Engineer: Which surface of the target, the zinc-binding domain-containing protein from Novosphingobium, does this nanobody cover? I have both sequences, numbered sequentially along each chain.
Target: MARCADGLKIANSIFEAAAWSYSIRLTCKCGHTAVFDPHALWWLFERRGWNGSFVQAKRRFYCSECKKQRSWRFTAITLETCSDPPTISLPMPDEPVWKRAINRFRG
Starting binder: QVQLVESGGGLVQSGDSLRLSCTASGRSIKNYDIGWYRQAPGKRRELVADISSGGSTNYADSVKGRFTISRDNTKDTVYLQMNSLKPEDTAVYYCNALLEFVYDEYWGKGTQVTVSS

Computed backbone of the complex, before any changes:
């Protein structure tokens, strides 16, 4: 569910981030971070059948560094949009798949 | 969707070596942390070794010094070299892939390793 504040588009879901070409940055309280291409992350969520709203999507994330160190002071993951290039490479959706999705959104 | 296929299991004698392979299809494992787990009859599945997407390795105490995990991202394959095998290593060995930052997790069907005395 997208909102605007002071004329700026605020993405509330992975799909909206993809529609407006905002990268998605995940940052753990421990400092570990990753940046995702929003179209690739959207496609992952679509293929898994996961809800891509940021509120629900947070349940699908964990901090891999905290897990590796077996730190049970967890995975306080902050999700935000950004303009930084992706640091993690995931499969992109085929162009027709994405075009159908964006056309339904805008049409 | 990632499909994981384990191979290289078999029946060997104590002291022998085996090399297990876990090959992924459907998607590159470049950004996945890969782990080997094992389960003996009547026991819980336990971590044997894992290797992060960045190449960092971790081993269970019971296999440290005997087992080596490695990855070849160009072949989407992770290996477990198992040396100095013991009867206690007898189990079904499972490959697990977990995406960095995301609970996108996959398991293979497993390969049997049997070590006779």
């Amino acid at each position: 569910m997208a909102r605007c504040a002071d004329g700026l588009k605020i993405a509330n879901s992975i799909f909206e981030a993809a529609a407006w070409s905002y990268s998605i940055r995940l940052t753990c309280k421990c400092g570990h971070t990753a940046v995702f291409d929003p179209h690739a992350l959207w496609w992952l969520f679509e293929r898994r059948g996961w809800n891509g709203s940021f509120v629900q999507a947070k349940r699908r994330f964990y901090c891999s560094e905290c897990k590796k160190q077996r730190s049970w002071r967890f995975t306080a993951i902050t999700l935000e949009t950004c303009s930084d290039p992706p640091t993690i490479s995931l499969p992109m959706p085929d162009e027709p798949v994405w075009k159908r999705a964006i056309n339904r959104f805008r049409g | 969707q990632v499909q994981l296929v384990e191979s290289g299991g078999g029946l060997v004698q104590s002291g022998d070596s085996l090399r297990l392979s876990c090959t992924a299809s459907g998607r590159s494992i470049k950004n996945y942390d890969i782990g080997w787990y094992r389960q003996a009859p009547g026991k819980r599945r336990e971590l044997v070794a894992d290797i992060s997407s960045g190449g960092s390795t971790n081993y269970a105490d019971s296999v440290k010094g005997r087992f080596t995990i490695s990855r070849d991202n160009t072949k989407d394959t992770v290996y477990l070299q198992m040396n100095s095998l013991k009867p206690e290593d007898t189990a079904v060995y499972y490959c697990n892939a977990l995406l960095e930052f995301v609970y996108d997790e996959y398991w293979g069907k497993g390969t049997q390793v049997t070590v006779s005395s």

Analyst: It covers a mixed surface: a greasy patch on the target's strands (L26, A34, F36, with H32 beside it), a loop stretch (F61, Y62), a basic helix (R47, R48) and a second loop (S89, L90, P91). All structures and binding effects here are computed, not measured.

Engineer: And what does the starting binder put against it?

Analyst: Mostly CDR3. Binder F101 fills the greasy patch, and its backbone pairs with that of target Y62. V102 packs on F36, W50 and F61; Y103 lies along R60, F61 and Y62; L98 packs on Y62 and K67; L99 meets L90, and its backbone hydrogen-bonds to Y62. D104 forms a salt bridge with R48. From CDR1, N31 hydrogen-bonds to the backbone of S89, and R27 packs on P91 despite having the like-charged R47 nearby. This design is the first baseline.

Engineer: Trial 1 edits CDR3 twice: F to R at position 101 and V to T at position 102. Is the effect on interface affinity enhancing, neutral or detrimental?

Analyst: Detrimental by prediction, and heavily so. F101 and V102 both sit on hydrophobic target residues, F36 among them. With R and T there, the model finds no dependable placement for the binder. Swapping two nonpolar side chains for a charged and a polar one probably costs hydrophobic packing. The baseline stands.

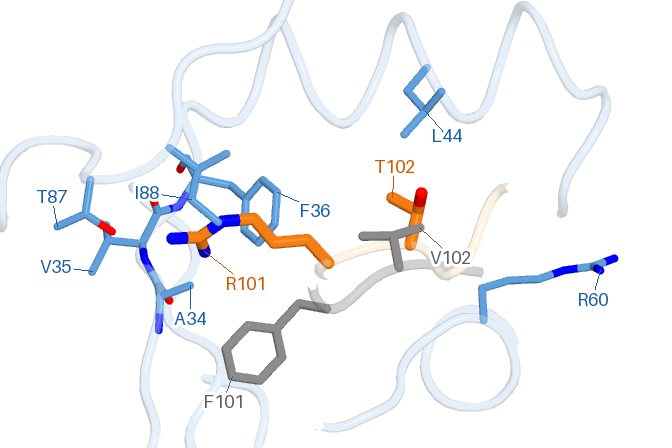
F101R and V102T laid onto the earlier design's pose, old side chains gray, new ones orange, and target residues including A34, F36 and R60 blue. Only one of the repeated predictions is pictured each time, with dashes for its possible hydrogen bonds; a bond that most other predictions lack is treated as absent in the text.

Engineer: Trial 2 takes I to M at position 34 in CDR1 and Y to R at position 103 in CDR3. Is that a favourable change for binding the target?

Analyst: Neutral, neither favourable nor harmful in the predictions. Position 34 has no steady target contact before or after. R103 keeps the backbone pairing with R60 and still packs on R60 and Y62, but loses F61. The largely preserved contacts fit a level result. The baseline is unchanged.

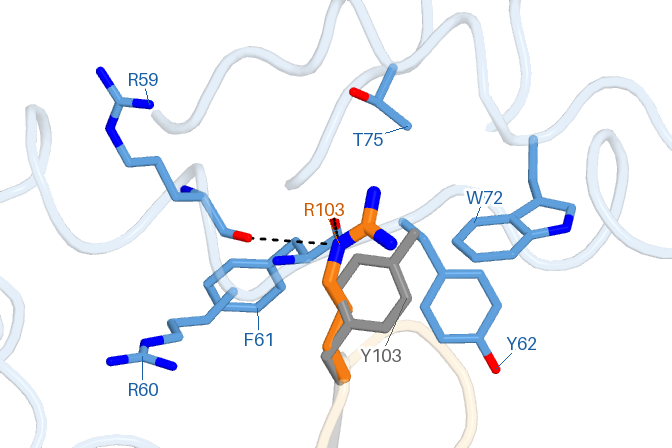
Y103R beside target residues R59, R60, F61 and Y62.

Engineer: Trial 3 puts I in place of F at position 101 and T in place of Y at position 106, also in CDR3. Compared with the baseline, does binding improve?

Analyst: No, predicted binding declines sharply. F101 loses its modelled place on L26, H32, A34 and F36, while Y106 only grazes R48 to begin with. No trustworthy pose emerges. I is hydrophobic but smaller and not aromatic, so it may fill the patch poorly, though the two edits are not separated. The baseline stays.

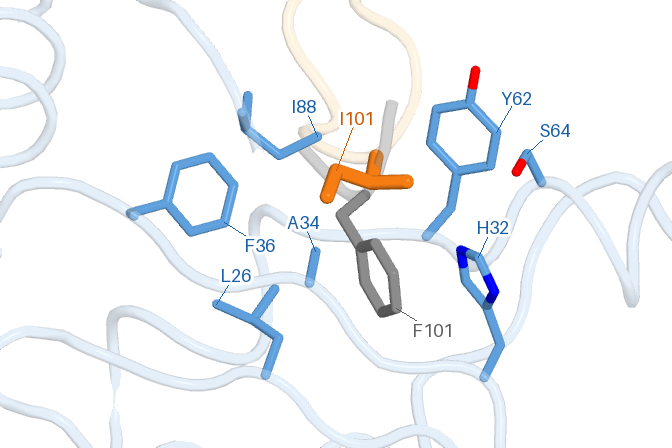
F101I with target residues L26, H32, A34, F36 and Y62.

Engineer: Trial 4 pairs N to D at position 31 in CDR1 with E to I at position 100 in CDR3. How does predicted affinity change?

Analyst: It holds steady. D31 keeps the hydrogen bond to the backbone of S89 and adds packing on I88. E100 makes only marginal contact with Y62, S64 and I88, whereas I100 packs on I88. Elsewhere F101 gains T27 and L98 loses K67. These gains and losses may offset each other. Neither edit is carried forward.

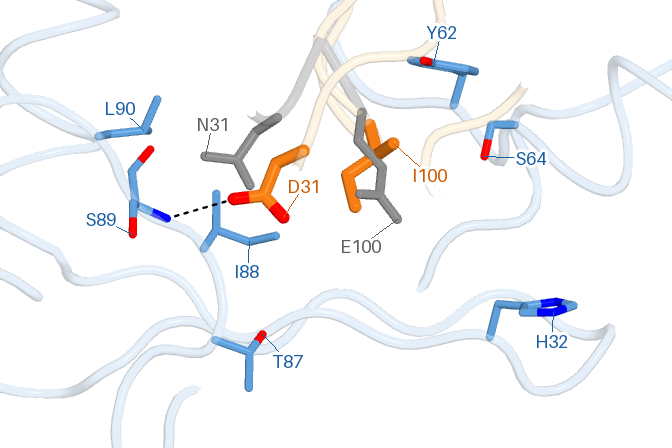
E100I and N31D near target residues S64, I88, S89 and L90.

Engineer: Trial 5 changes F to G at position 101 and D to L at position 104, both in CDR3. Is binding impaired?

Analyst: Yes, severely, according to the predictions. The baseline has F101 in the greasy patch and D104 in a salt bridge with R48; the variant has no pose worth reading. G has no side chain to fill the patch, and L has no charge to offer R48, so either loss could contribute. The baseline holds.

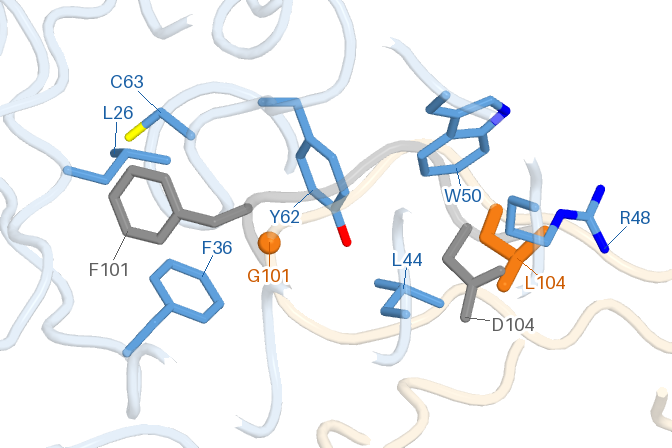
F101G and D104L with target residues L26, F36, R48 and Y62.

Engineer: Trial 6 trims V to A at position 102 and replaces Y with R at position 106. Enhancing, neutral or detrimental?

Analyst: Detrimental, with a large predicted loss. V102 normally packs on F36, W50 and F61, and Y106 has a slight touch on R48. The variant's placement is too uncertain to show what replaces them. A offers less hydrophobic surface than V, and R106 would bring positive charge towards R48; the trial cannot say which matters more. Both edits are dropped.

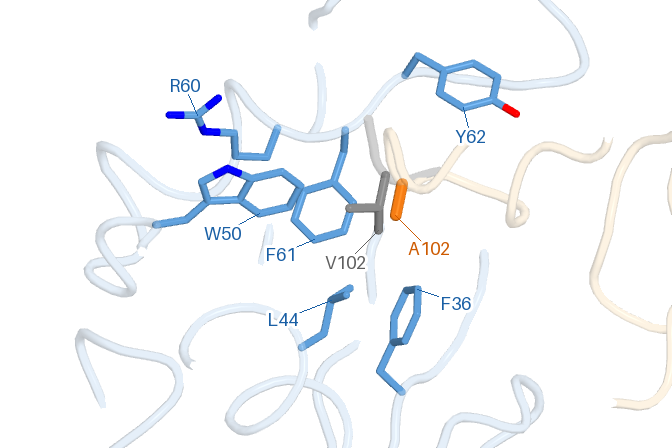
V102A facing target residues F36, W50, F61 and Y62.

Engineer: Trial 7 returns to D in place of N at position 31, now with M in place of F at position 101. Is this favourable for binding?

Analyst: No, strongly unfavourable in the predictions. Neither the S89 bond from position 31 nor the packing at 101 can be read with confidence any more. D31 also appears in trial 4, which comes out level, so suspicion falls on M101: it is hydrophobic but lacks F's aromatic ring. That remains an inference. The baseline does not move.

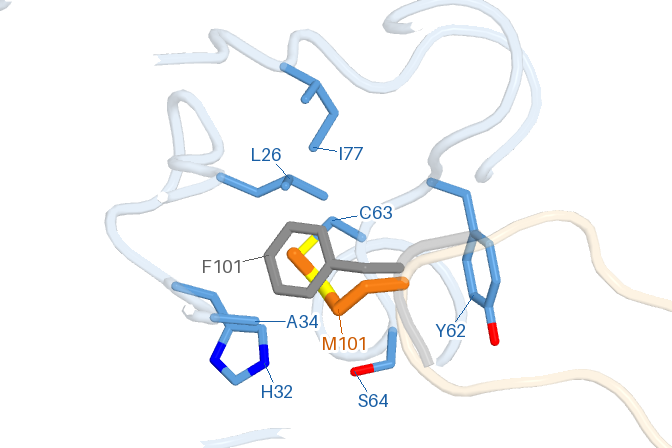
F101M with target residues L26, H32, A34, Y62 and I77.

Engineer: Trial 8 tries F to I at position 101 again, this time with Y to P at position 103. Does this version improve on the baseline?

Analyst: No, predicted binding falls a long way. At stake are F101's hold on the greasy patch and Y103's backbone pairing with R60, plus its packing on R60, F61 and Y62. The model gives no reliable replacement for either. Losing two aromatic side chains at once plausibly hurts, and P's rigid backbone may add to it. The baseline remains.

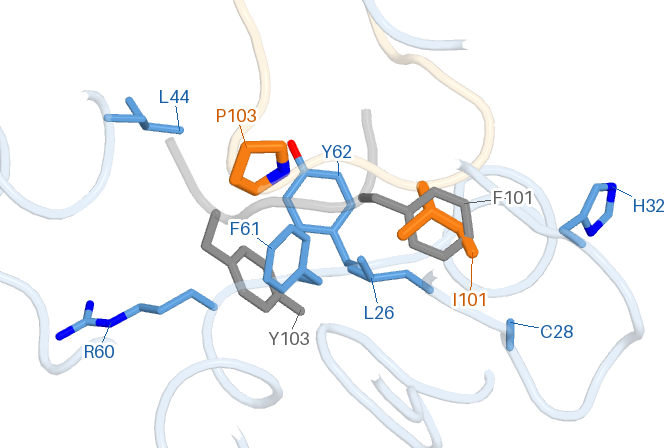
F101I and Y103P with target residues L26, H32, R60, F61 and Y62.

Engineer: Trial 9 makes N to Q at position 31 and F to W at position 101. What happens to predicted affinity?

Analyst: It rises, clearly. Q31 keeps the hydrogen bond to the backbone of S89. W101 still covers L26, H32, A34 and F36, and now also packs on C28, T33, Y62, C63, S64 and I77. Its backbone bonds to S64 as well as Y62. W's larger aromatic surface plausibly helps, though the trial does not isolate it from Q31. Both edits join the baseline.

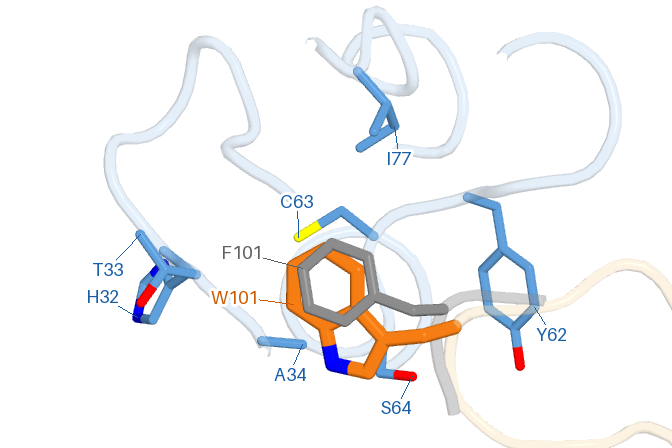
F101W with target residues H32, T33, A34, Y62, C63, S64 and I77.

Engineer: With Q31 and W101 in place, trial 10 changes L to F at position 98 and Y to S at position 103. Is binding impaired?

Analyst: Yes, badly impaired in the predictions. L98 packs on Y62 and K67; Y103 packs on R60, F61, Y62 and, in this baseline, W72. The variant yields no credible pose. S is small and polar, so it likely gives up much of Y103's packing, but F98 may share the blame. The baseline keeps L98 and Y103.

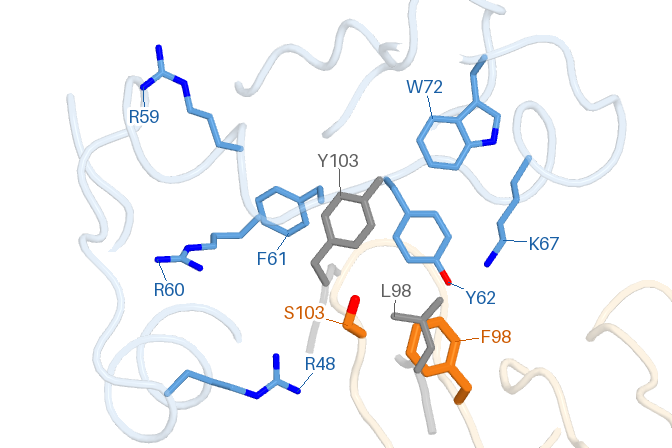
Y103S and L98F with target residues R60, F61, Y62, K67 and W72.

Engineer: Trial 11 repeats F for L at position 98, alongside D to R at position 50 in CDR2. How would you classify the effect?

Analyst: Detrimental by prediction, a plain loss rather than a collapse. Position 50 has no steady target contact with either residue. F98, however, only skims Y62 and K67, where L98 packs on both. The bulkier ring seems to suit this spot less well, although R50's charge could still act indirectly. Neither edit is kept.

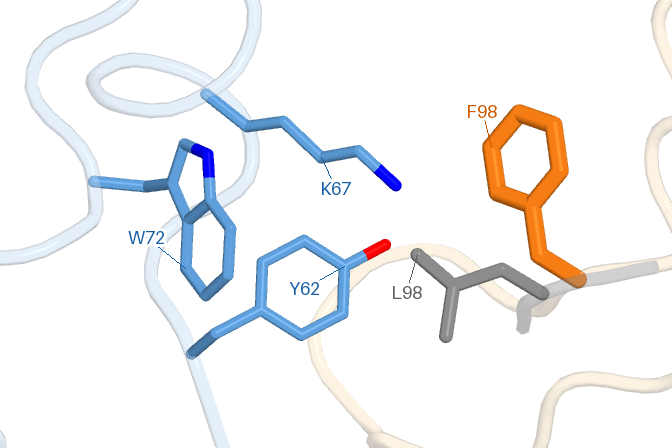
L98F with target residues Y62, K67 and W72.

Engineer: Trial 12 swaps L for I at position 98 and D for P at position 104. Is that favourable for the target?

Analyst: No, markedly unfavourable in the predictions. L98's packing on Y62 and K67 and D104's salt bridge and packing on R48 both give way to an unresolved placement. P cannot supply the negative charge that R48 meets in D104, which is a likely part of the loss. The share due to I98 is unknown. The baseline stands.

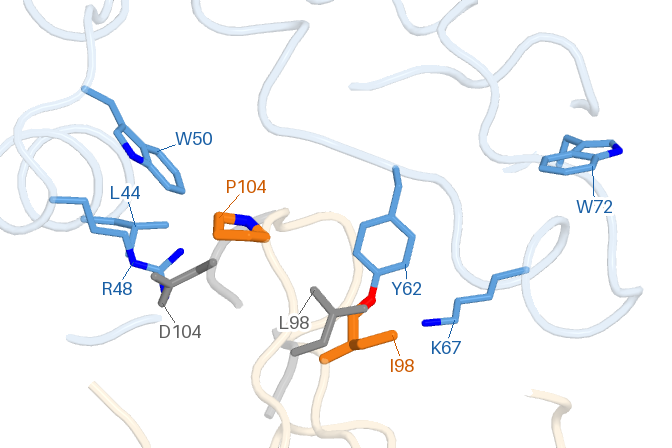
L98I and D104P with target residues R48, Y62, K67 and W72.

Engineer: Trial 13 places W at both position 104, replacing D, and position 106, replacing Y. Does binding improve over the baseline?

Analyst: No, predicted binding declines, to a plain degree. W104 packs on L44, R47 and R48 but loses the salt bridge with R48. Y106 hydrogen-bonds to R48 in this baseline; W106 has no steady contact. Q31 gains packing on S89. The added packing apparently does not make up for the lost polar and charged contacts. D104 and Y106 stay.

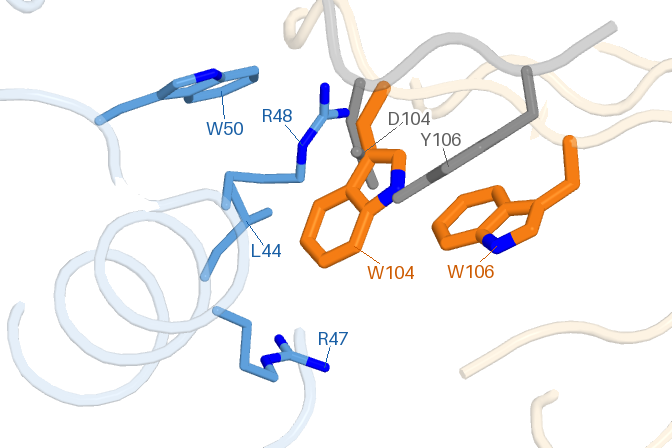
D104W and Y106W with target residues L44, R47, R48 and W50.

Engineer: Trial 14 combines L to F at position 98 with V to L at position 102. Describe the change in predicted affinity.

Analyst: It falls steeply. L98 normally rests on Y62 and K67, and V102 on F36, W50 and F61, but the variant's contacts cannot be trusted. Both new side chains are hydrophobic, so greasiness alone is evidently not enough; their larger size may be the trouble. The baseline is kept.

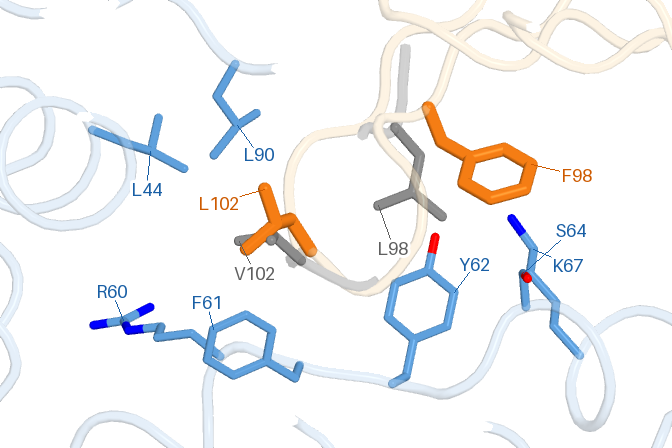
V102L and L98F with target residues F61, Y62, K67 and L90.

Engineer: Trial 15 changes E to L at position 100 and E to Q at position 105, both in CDR3. Is binding impaired?

Analyst: No, it is preserved in the predictions. E100 has only light contact with F36, Y62, S64 and I88; L100 gathers on I88 instead. E105's faint touch on R48 disappears with Q. Little is lost, and the hydrophobic contact with I88 may balance it. A level result leaves the baseline as it is.

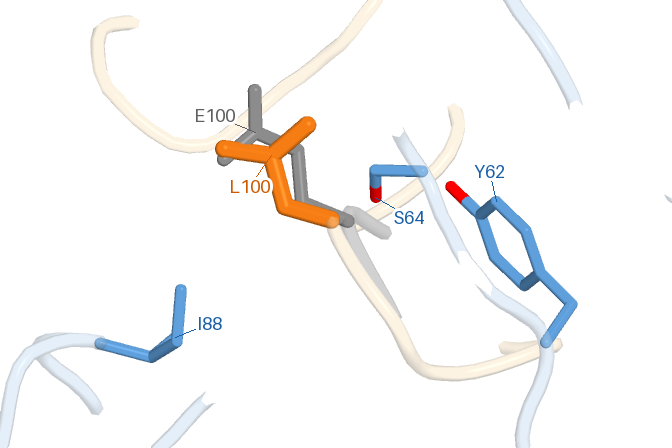
E100L with target residues Y62, S64 and I88.

Engineer: Trial 16 moves L to V at position 98 and V to F at position 102. Enhancing, neutral or detrimental?

Analyst: Detrimental, and the predicted drop is large. The positions that pack on Y62 and K67, and on F36, W50 and F61, no longer have a dependable arrangement. One side chain shrinks while the other grows, so a size mismatch at either site is plausible. The trial does not tell them apart. Neither edit carries over.

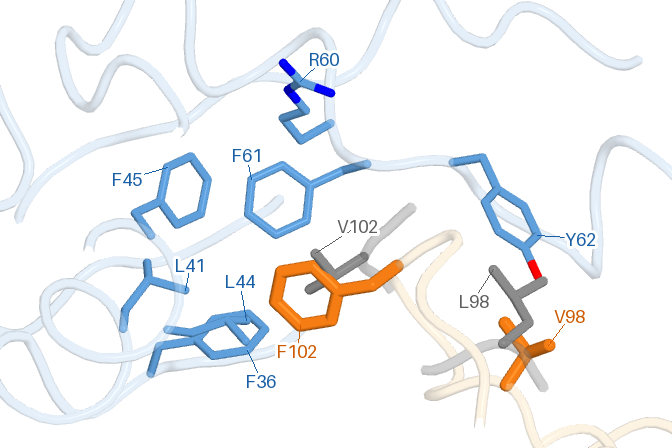
V102F and L98V with target residues F36, L44, F61 and Y62.

Engineer: Trial 17 replaces L with D at position 99 and Y with F at position 106. Is this a favourable change?

Analyst: No, the predictions make it very unfavourable. L99 packs on L90 while its backbone hydrogen-bonds to Y62; Y106 hydrogen-bonds to R48. None of this survives in a pose that can be relied on. A charged D is a poor match for hydrophobic L90, and F lacks the hydroxyl of Y, so both may contribute. The baseline stays.

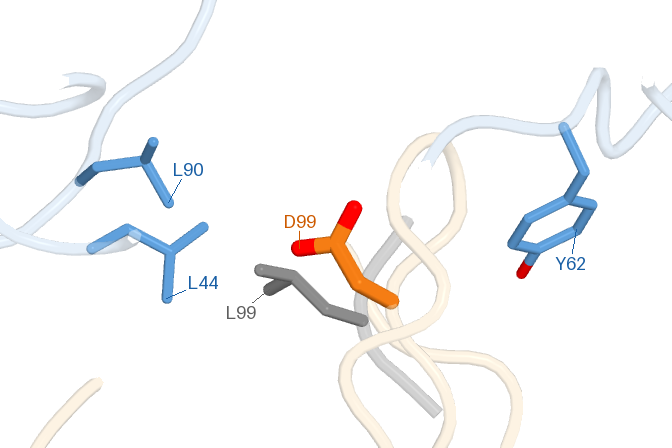
L99D with target residues L44, Y62 and L90.

Engineer: Trial 18 takes D to L at position 33 in CDR1 and brings back Y to R at position 103. Does this version bind better than the baseline?

Analyst: Yes, predicted binding improves clearly. D33 has no steady contact, while L33 packs on K67. R103 keeps its pairing with R60 and its packing on R60, F61 and Y62, loses W72, and gains side-chain hydrogen bonds to the backbone of R59 and F61. E100 now bonds to S64 and packs on it. R's polar reach may help, but R103 is only level in trial 2, with a different partner and baseline, so credit stays shared. Both edits are carried forward.

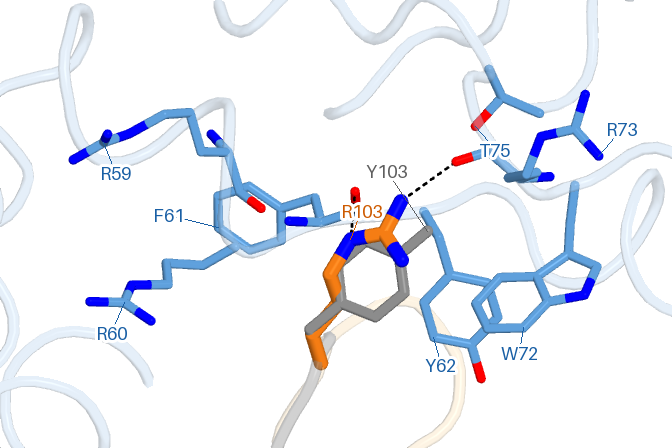
Y103R with target residues R59, R60, F61, Y62 and W72.

Engineer: On that new baseline, trial 19 pairs L to F at position 98 with E to I at position 100. What happens to predicted affinity?

Analyst: It falls heavily. F98 keeps Y62 and K67 and even adds W72. I100 packs on I88 but gives up E100's hydrogen bond to S64. Losing that polar contact may matter, yet the contacts do not explain so large a drop. The baseline is retained.

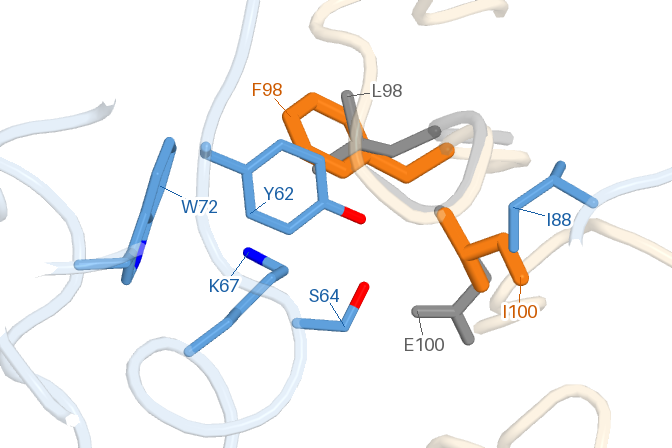
L98F and E100I with target residues Y62, S64, K67, W72 and I88.

Engineer: Which design is the overall best, then?

Analyst: The one from trial 18, carrying Q31, L33, W101 and R103. It is predicted to bind far better than the starting design, with a confidently modelled interface.
Final binder: QVQLVESGGGLVQSGDSLRLSCTASGRSIKQYLIGWYRQAPGKRRELVADISSGGSTNYADSVKGRFTISRDNTKDTVYLQMNSLKPEDTAVYYCNALLEWVRDEYWGKGTQVTVSS

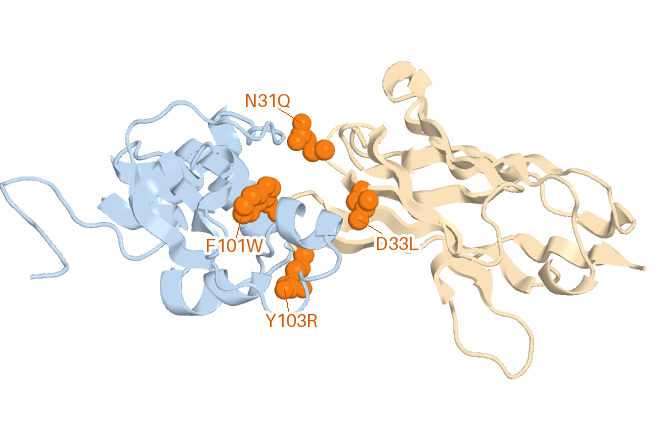
The whole final complex, target pale blue and binder pale orange, with the side chains that differ from the start as orange spheres.

Engineer: What does this target want from a binder?

Analyst: The predictions favor a large aromatic side chain at position 101, over the patch of L26, H32, A34 and F36. F serves and W appears in a better design, while R, I, G and M all go with large losses. Next to it, position 102 favors V against F36, W50 and F61; T, A, L and F all do badly, though always alongside another edit.

Engineer: And around those two?

Analyst: Keep L at 98 for Y62 and K67, since F, I and V never help, again always in pairs. Keep L at 99 for L90, on the evidence of one paired trial. Keep D at 104, where a negative charge meets R48; L, P and W all accompany losses. Y at 106 can add a bond to R48, and none of its replacements brings a gain.

Engineer: Where is there more freedom?

Analyst: Position 31 accepts N, Q or D, each able to bond to the backbone of S89. Position 103 takes Y or R along R60, F61 and Y62, but the trials with P or S fail. A hydrophobic L at 33 can use K67. Position 100 tolerates I or L while E's contacts are slight, but E looks worth keeping once it bonds to S64. Above all, avoid polar or undersized side chains in the greasy patch and losing the negative charge facing R48. Because every trial changes two positions, these remain predicted preferences, not isolated effects.